Target, the LexA repressor from Bacillota (possibly a single domain of it): MIIPEKIYKLKLTSSEINVYQYLCSRADKNRECFPSQTTIARAVNMHRSTVNQAIKRLQDKQLLIITQRKRDNGGTSSNLYRIEVI

Starting binder, a nanobody: EVQLLESGGGEVQPGGSLRLSCAASGFDFDLRFMSWYRQAPGKQREWVSTIYLSGRTDYAESVKGRFTISRDNAKNTLYLQMSSLRAEDTAVYYCAKANNGRSFNDGDISSWGQGTLVTVKP

Co-folded model of the target and the binder:
Amino acid sequence: MIIPEKIYKLKLTSSEINVYQYLCSRADKNRECFPSQTTIARAVNMHRSTVNQAIKRLQDKQLLIITQRKRDNGGTSSNLYRIEVI
Amino acid sequence: EVQLLESGGGEVQPGGSLRLSCAASGFDFDLRFMSWYRQAPGKQREWVSTIYLSGRTDYAESVKGRFTISRDNAKNTLYLQMSSLRAEDTAVYYCAKANNGRSFNDGDISSWGQGTLVTVKP
Repeated sequence: MIIPEKIYKLKLTSSEINVYQYLCSRADKNRECFPSQTTIARAVNMHRSTVNQAIKRLQDKQLLIITQRKRDNGGTSSNLYRIEVI
Repeated sequence: EVQLLESGGGEVQPGGSLRLSCAASGFDFDLRFMSWYRQAPGKQREWVSTIYLSGRTDYAESVKGRFTISRDNAKNTLYLQMSSLRAEDTAVYYCAKANNGRSFNDGDISSWGQGTLVTVKP
């Protein structure tokens, strides 16, 4: 497997790599998934606050496109993640 | 310092084609989403197309099937191939660098070029 050199320019931390890999593993054929942050935190064995920061940094580095989802009652559901594979 | 320089605009007849270019510098071009926007006289700037890190593309419904966004990362250049041009495509076209990975509808644009004028004659 060839990994493009430019992914190393993003200087991903270990927490960012772990979260990114988990989201890739959950993504469907359209490279989308919507696990809760609690689900992500349990799966990658990290505190929820660390997962939240990793997600924000992945978004800033443009490896994730994030859409908030709303329930019919106006409450917030888990986010939709679209993963950019480079 | 981020610089975006659009070129390739001009006058064309309806049904004609143009290719716009945007030369980029001052940032890691291949690590950023890039977009085209346009602004017709007296109207708000509107989104046209985005190309993502993966090479995926999205288009506004009004241009889908007629416009093609592409990029050449070795030349730090963004392109918009426009075909089947119509009078409503007349606008100043801008290339834009998004600030983060938000959806294109919620994009926070951090840098704009100076624009290039496309005129489709009646």

The site on LexA combined helical residues (K6, K9, L10 and Q59 to K61), strand residues (including L64 to T67 and L80 to R82) and loops bearing N30, Q62 and E84 to I86. The nanobody approached it with all three complementarity-determining regions (CDRs). Both chains are numbered sequentially, without an antibody numbering scheme.

Nothing was tested at the bench; every structure and every effect on binding was a model's prediction. Each round made two mutations in the parent sequence, meaning the best binder up to that point.

## Round 1: L31S and G101V

L31S in CDR1 and G101V in CDR3 were predicted to weaken binding greatly. Binder L31 had rested against target K6 and L10, while G101 had made a backbone-to-backbone hydrogen bond with target Q59. The variant could not be placed reliably. Serine probably offered too little nonpolar surface, and valine may have crowded the close backbone approach.

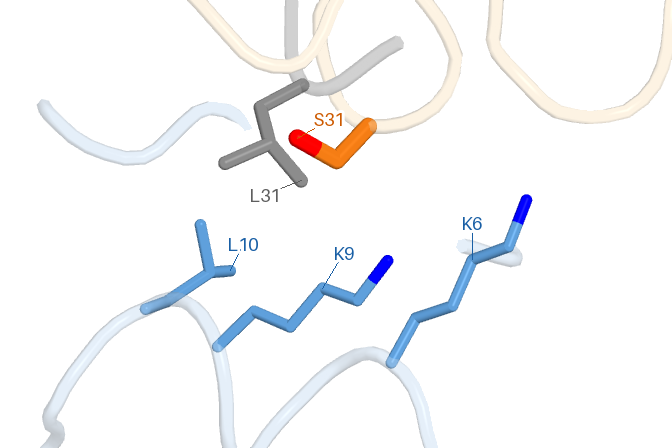
L31S is shown with the old side chain in gray, the new one in orange, and target K6, K9 and L10 in blue. Dashes in these pictures mark polar contacts in a single prediction; the text counts only contacts that most of the models share.

## Round 2: L53R and R102L

Pairing L53R in CDR2 with R102L in CDR3 was computed to be highly unfavorable. Binder L53 had lain against target Q62 and I86, its backbone bonded to E84, whereas R102 had only grazed target Q59. No dependable binding mode emerged, plausibly because a long, charged arginine suited the leucine's niche poorly.

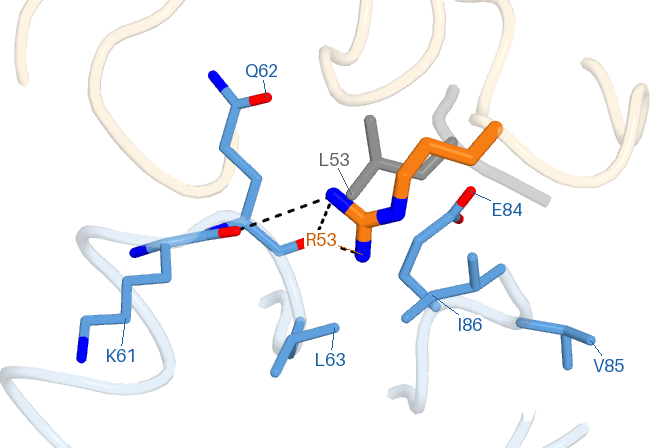
L53R is shown beside target K61 to L63 and E84 to I86.

## Round 3: D30S and S54A

D30S in CDR1 and S54A in CDR2 were predicted to weaken binding. Binder D30 had touched target K6, and S54 had hydrogen-bonded to target E84 through both backbone and side chain. The new contacts were uncertain, but alanine lacks the hydroxyl, and replacing aspartate removed a negative charge near a lysine. Either loss could have mattered.

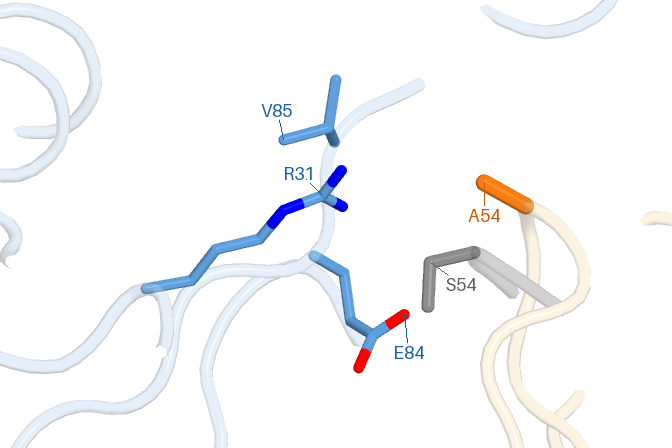
S54A appears with target R31, E84 and V85.

## Round 4: N100E and G101E

The adjacent CDR3 mutations N100E and G101E were computed to be strongly unfavorable. The original residues had used their backbones to bond with target Q62 and Q59, respectively. The variant had no convincing placement; two glutamates may have distorted the loop or been repelled by target D60.

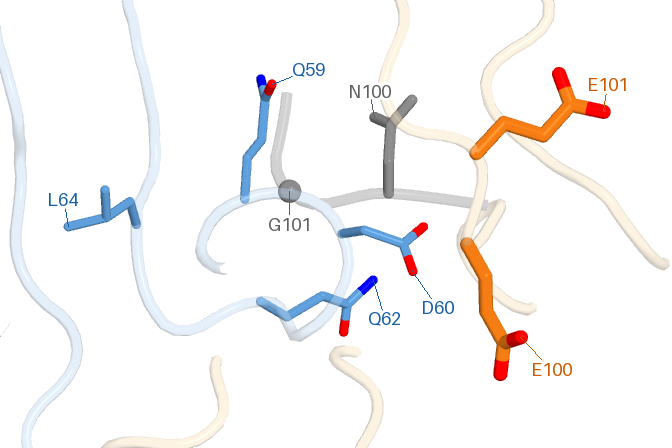
N100E and G101E are overlaid on the parent's pose, with target Q59, D60, Q62 and L64.

## Round 5: F33V and S54T

F33V in CDR1, together with S54T, was predicted to weaken binding sharply. Binder F33 had contacted target Q62, I65 and E84 and made a backbone hydrogen bond to Q62. Valine has less reach, and threonine's extra methyl might have misaligned the hydroxyl facing target E84. Without a trustworthy complex, the cause remained open.

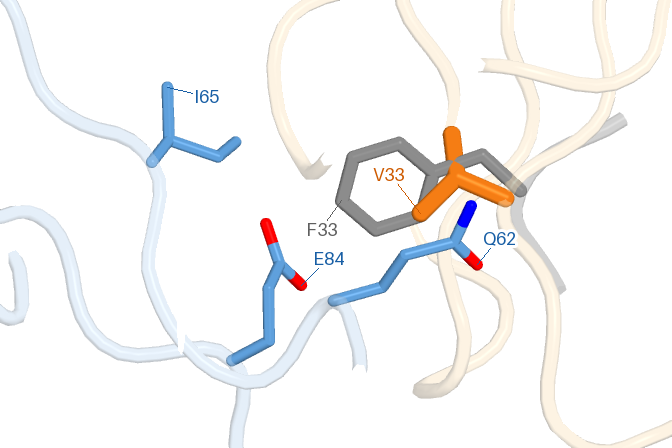
F33V is drawn with target Q62, I65 and E84.

## Round 6: R32N and R56D

R32N in CDR1 and R56D in CDR2 were computed to be very unfavorable. Binder R32 had bonded to the backbone of target D60 and leaned on Q62. Binder R56 had formed a salt bridge with target E84 and a hydrogen bond to the N30 backbone, despite the nearby positive charges of target R31 and R82. The variant's position was unresolved. Both shorter side chains probably fell short of their partners, and aspartate could have repelled target E84.

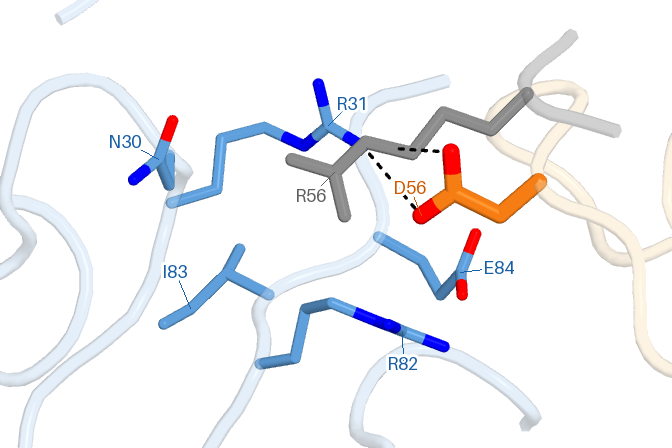
R56D is shown among target N30, R31, R82, I83 and E84.

## Round 7: D30Q and D58W

D30Q and the CDR2 mutation D58W were predicted to weaken binding severely. Binder D30 had adjoined target K6, and D58 had formed a salt bridge with target R82. No reliable complex was obtained. Removing two acids that faced basic residues may have been costly, as may the bulk of tryptophan.

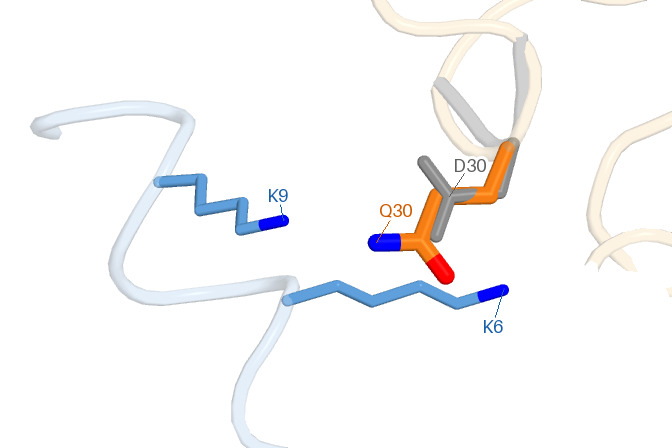
D30Q is superimposed on the parent's pose, near target K6 and K9.

## Round 8: N99S and N105P

N99S and N105P, both in CDR3, were predicted to strengthen binding greatly, and both entered the parent sequence. Their own contacts did not explain this: serine, like asparagine, only brushed target D60 and Q62, and position 105 made no lasting contact before or after.

Elsewhere, binder G101 gained backbone hydrogen bonds with target Q59 and I66, and binder L53 gained contact with target E84. Binder R56 no longer sat near the like-charged target R31, although D58 lost its salt bridge to target R82. The pair may have reshaped CDR3, with proline perhaps restricting it to a better-fitting conformation.

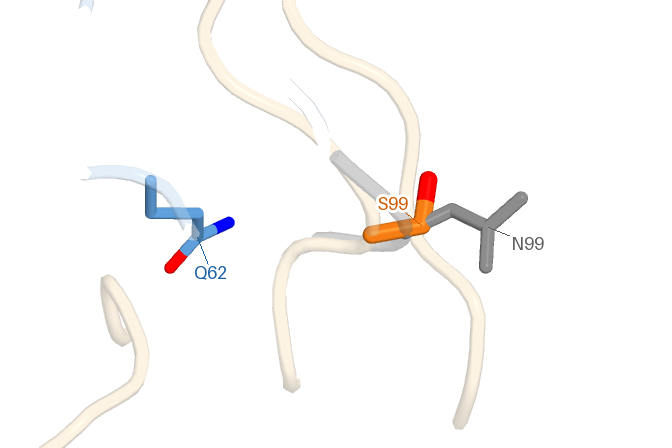
N99S is shown next to target Q62.

## Round 9: S99D and D108E

Relative to the new parent sequence, S99D and D108E in CDR3 were computed to be unfavorable. Binder position 99 still skimmed target D60 and Q62, and position 108 still had no steady partner. The contacts gave no explanation, although repulsion between the new aspartate and target D60 was possible.

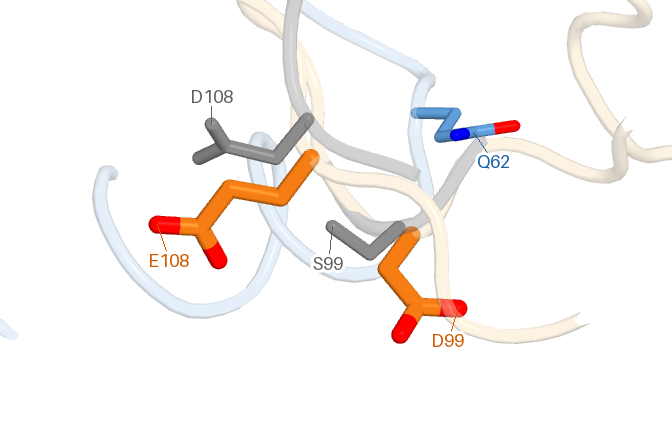
S99D and D108E are shown with target Q62.

## Round 10: S99D and F104W

Combining S99D with F104W in CDR3 was predicted to weaken binding. Position 99 kept its marginal contacts, and the tryptophan just reached target I65. Binder R102 gained a salt bridge with target D60, and R56 a bond to the target N30 backbone, but the bonds from binder R32 to target D60 and from G101 to target I66 disappeared. Those losses may have outweighed the gains. Shared with round 9, S99D was a suspect, though it was never tried alone.

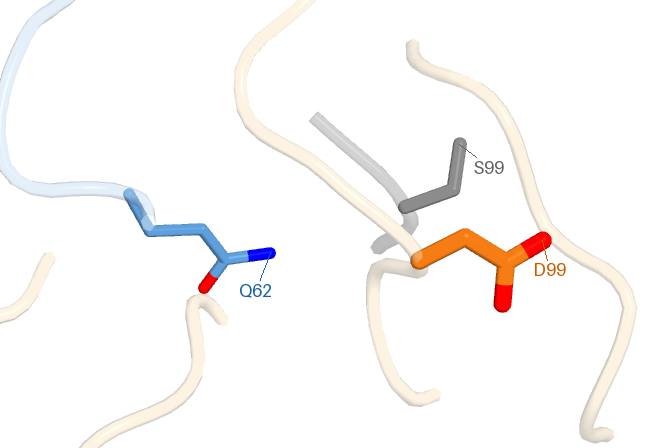
S99D appears beside target Q62.

## Round 11: L31S and G101F

L31S with G101F was computed to be highly unfavorable. In this parent sequence, L31 lay against target K9 and L10, and G101 bonded to the backbones of target Q59 and I66. The variant could not be positioned with confidence. A phenyl ring probably had little room where the backbones met, but L31S could also have explained both this result and round 1.

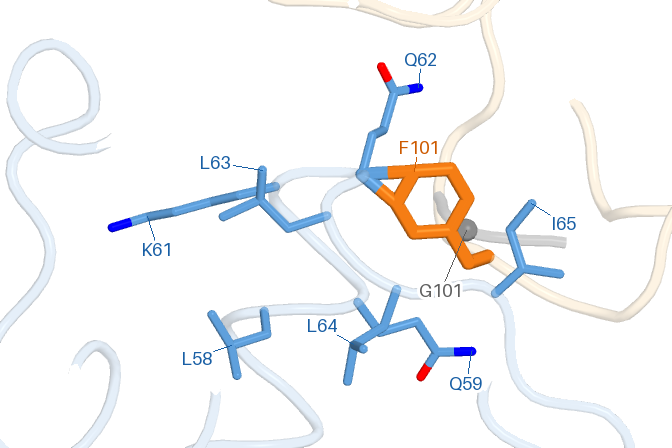
G101F is drawn with target L58, Q59 and K61 to I65.

## Round 12: D30E and L53Y

D30E and L53Y were predicted to weaken binding substantially. Binder D30 had formed a salt bridge with target K9, and L53 had nestled among target Q62, E84 and I86. No clear arrangement emerged. Glutamate preserved the charge and tyrosine much of the nonpolar character, so increased size was a plausible problem at either position.

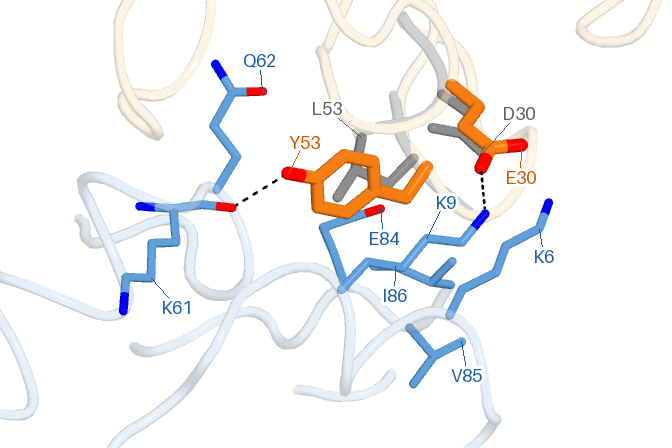
D30E and L53Y are shown with target K6, K9, K61, Q62 and E84 to I86.

## Round 13: F33I and S103W

F33I in CDR1 and S103W in CDR3 were computed to be favorable, and both were carried forward. Binder S103 had scarcely reached target I65, whereas tryptophan spread across I65, I66, T67, L80 and R82. Binder I33 kept its contact and backbone bond with target Q62 but gave up I65 and E84. Packing against target E84 passed from binder L53 to S54, and N100 lost its bond to target Q62.

The broad indole ring, well suited to covering aliphatic side chains and an arginine's stem, was the likelier source of the gain, although the two mutations were not separated.

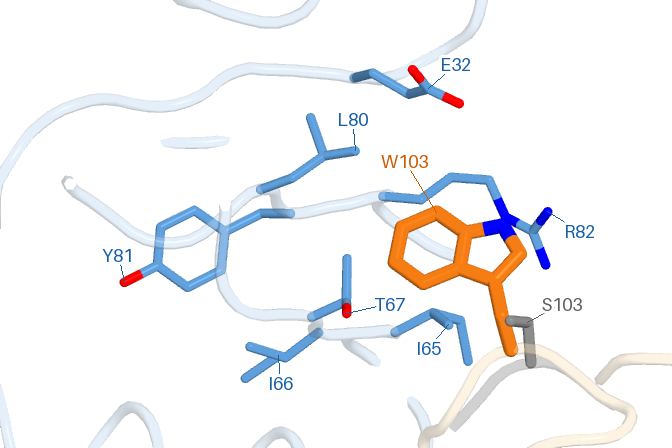
S103W is shown with target E32, I65 to T67 and L80 to R82.

## Round 14: I33P and S99P

I33P and S99P were predicted to weaken binding drastically. In the updated parent sequence, both positions made backbone hydrogen bonds to target Q62. The variant's contacts could not be established, but proline lacks an amide hydrogen and constrains the chain, so either mutation could have disrupted those bonds.

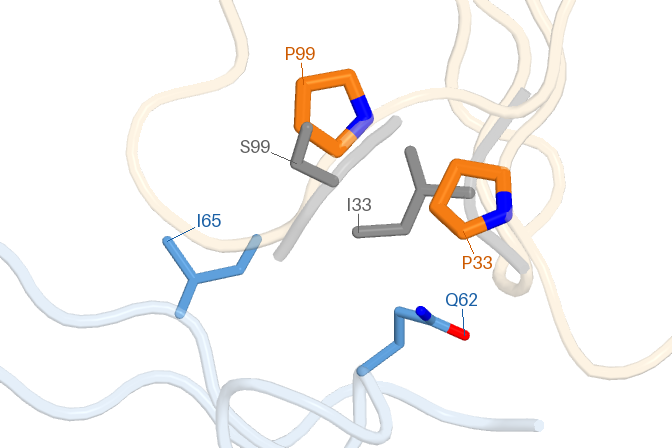
I33P and S99P appear with target Q62 and I65.

## Round 15: L53N and A98D

L53N and the CDR3 mutation A98D were computed to be strongly unfavorable. Binder L53 had contacted target Q62 and I86, and the A98 backbone had bonded to target Q62. The modelled complex was unreliable. Asparagine is near leucine in size but polar, probably a poor match for target I86, while aspartate may have forced a charge into a confined space.

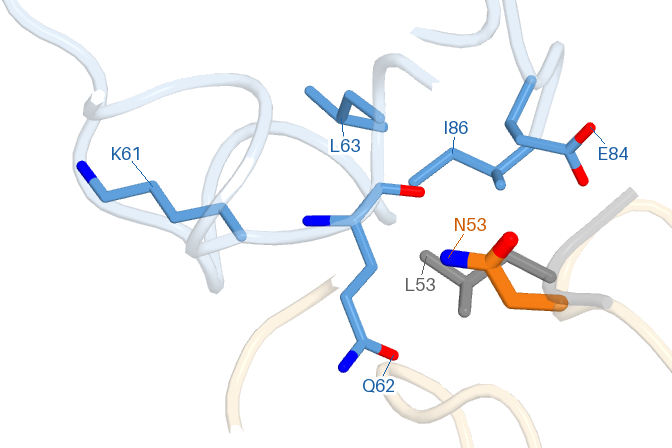
L53N is overlaid on the parent's pose, with target K61 to L63, E84 and I86.

## Round 16: L31G and R56F

L31G plus R56F was predicted to weaken binding greatly. Binder L31 had covered target K6, K9 and L10, and R56 had lain against target R82 despite their like charges. The variant found no well-defined position. Any relief of that repulsion was apparently outweighed, perhaps by the loss of the entire leucine side chain.

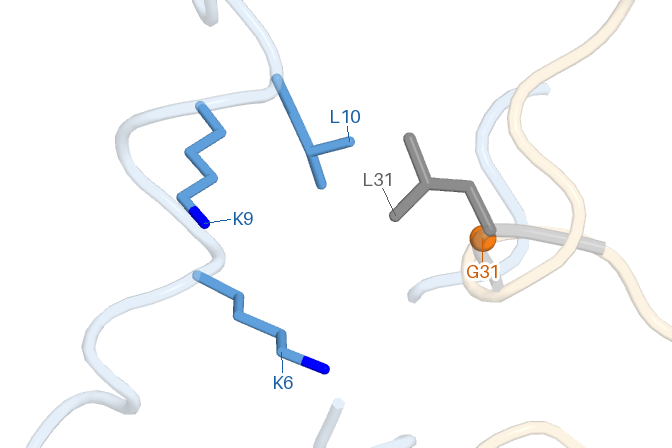
L31G is drawn beside target K6, K9 and L10.

## Round 17: R32K and S54Q

R32K and S54Q were computed to be very unfavorable. Lysine lost the arginine's bond to the target D60 backbone and hardly met Q62. Glutamine lost the serine's bonds to target E84, instead bonding to target R31 and resting against R31, E84 and V85.

Binder D30 gained a salt bridge with target K6, and binder L31 exchanged target K6 for I86, while G101 and W103 both lost their hold on target I66. Preserving charge or polarity was apparently insufficient without the original hydrogen-bond geometry.

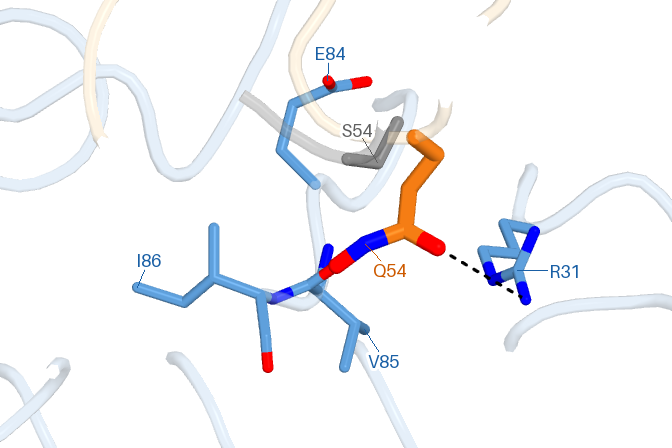
S54Q is shown with target R31 and E84 to I86.

## Round 18: L31D and R102T

L31D and R102T were predicted to weaken binding severely. Binder L31 had sat against target K6, K9 and L10, while R102 had only glancing contact with target Q59, I65 and I66. No credible placement resulted. Although lysines might seem to invite an acid, this patch probably presented their hydrocarbon stems, which suit leucine better. A contribution from R102T could not be excluded.

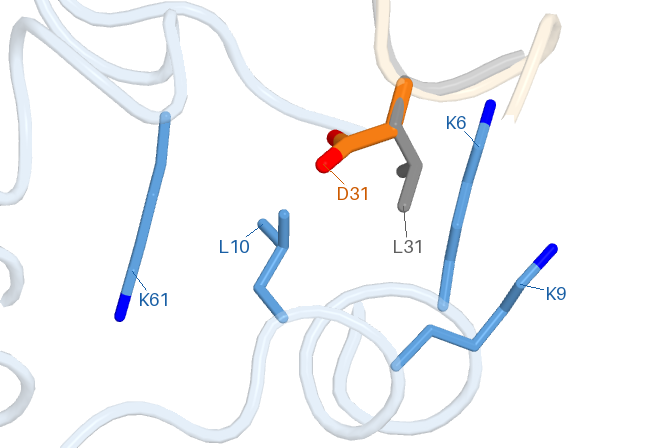
L31D is superimposed on the parent's pose, with target K6, K9, L10 and K61.

## The resulting design

The best design was that of round 13, carrying F33I, N99S, S103W and N105P. Together these were predicted to strengthen binding greatly over the start, with moderate confidence in the modelled interface.

Final sequence: EVQLLESGGGEVQPGGSLRLSCAASGFDFDLRIMSWYRQAPGKQREWVSTIYLSGRTDYAESVKGRFTISRDNAKNTLYLQMSSLRAEDTAVYYCAKASNGRWFPDGDISSWGQGTLVTVKP

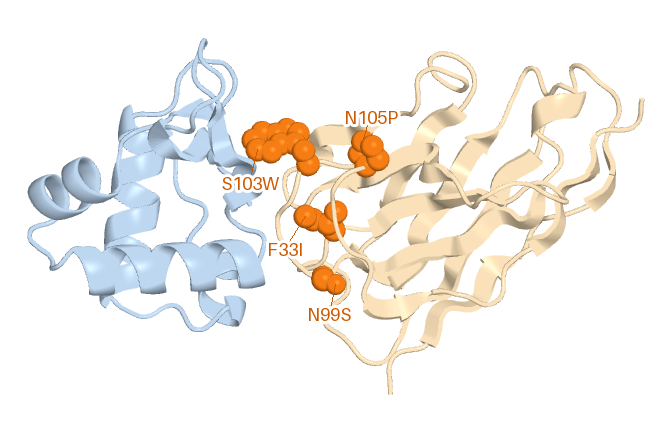
The whole final complex is shown with the target in pale blue, the binder in pale orange, and side chains that differ from the start as orange spheres.

The predictions favored three nonpolar anchors on the binder: L31 against target K6, K9 and L10; L53 against target Q62 and I86; and W103 across the target strands around I65 and L80. Specific polar side chains complemented them, with D30 pairing with target K9, R32 reaching the target D60 backbone, and the small S54 bonding to target E84.

They also favored close backbone contact, from binder positions 33, 98 and 99 to target Q62, and from a glycine at 101 to target Q59 and I66. The binder's S99 and P105 pair may have helped through loop shape.

Because mutations came in pairs, the cautions for individual positions remain inferences. The predictions argued against small or charged replacements for binder L31, polar or bulkier ones for L53, any tested change to D30, R32 or S54, a side chain at 101, prolines at 33 and 99, and acids at 98 to 101, near target Q59 to Q62.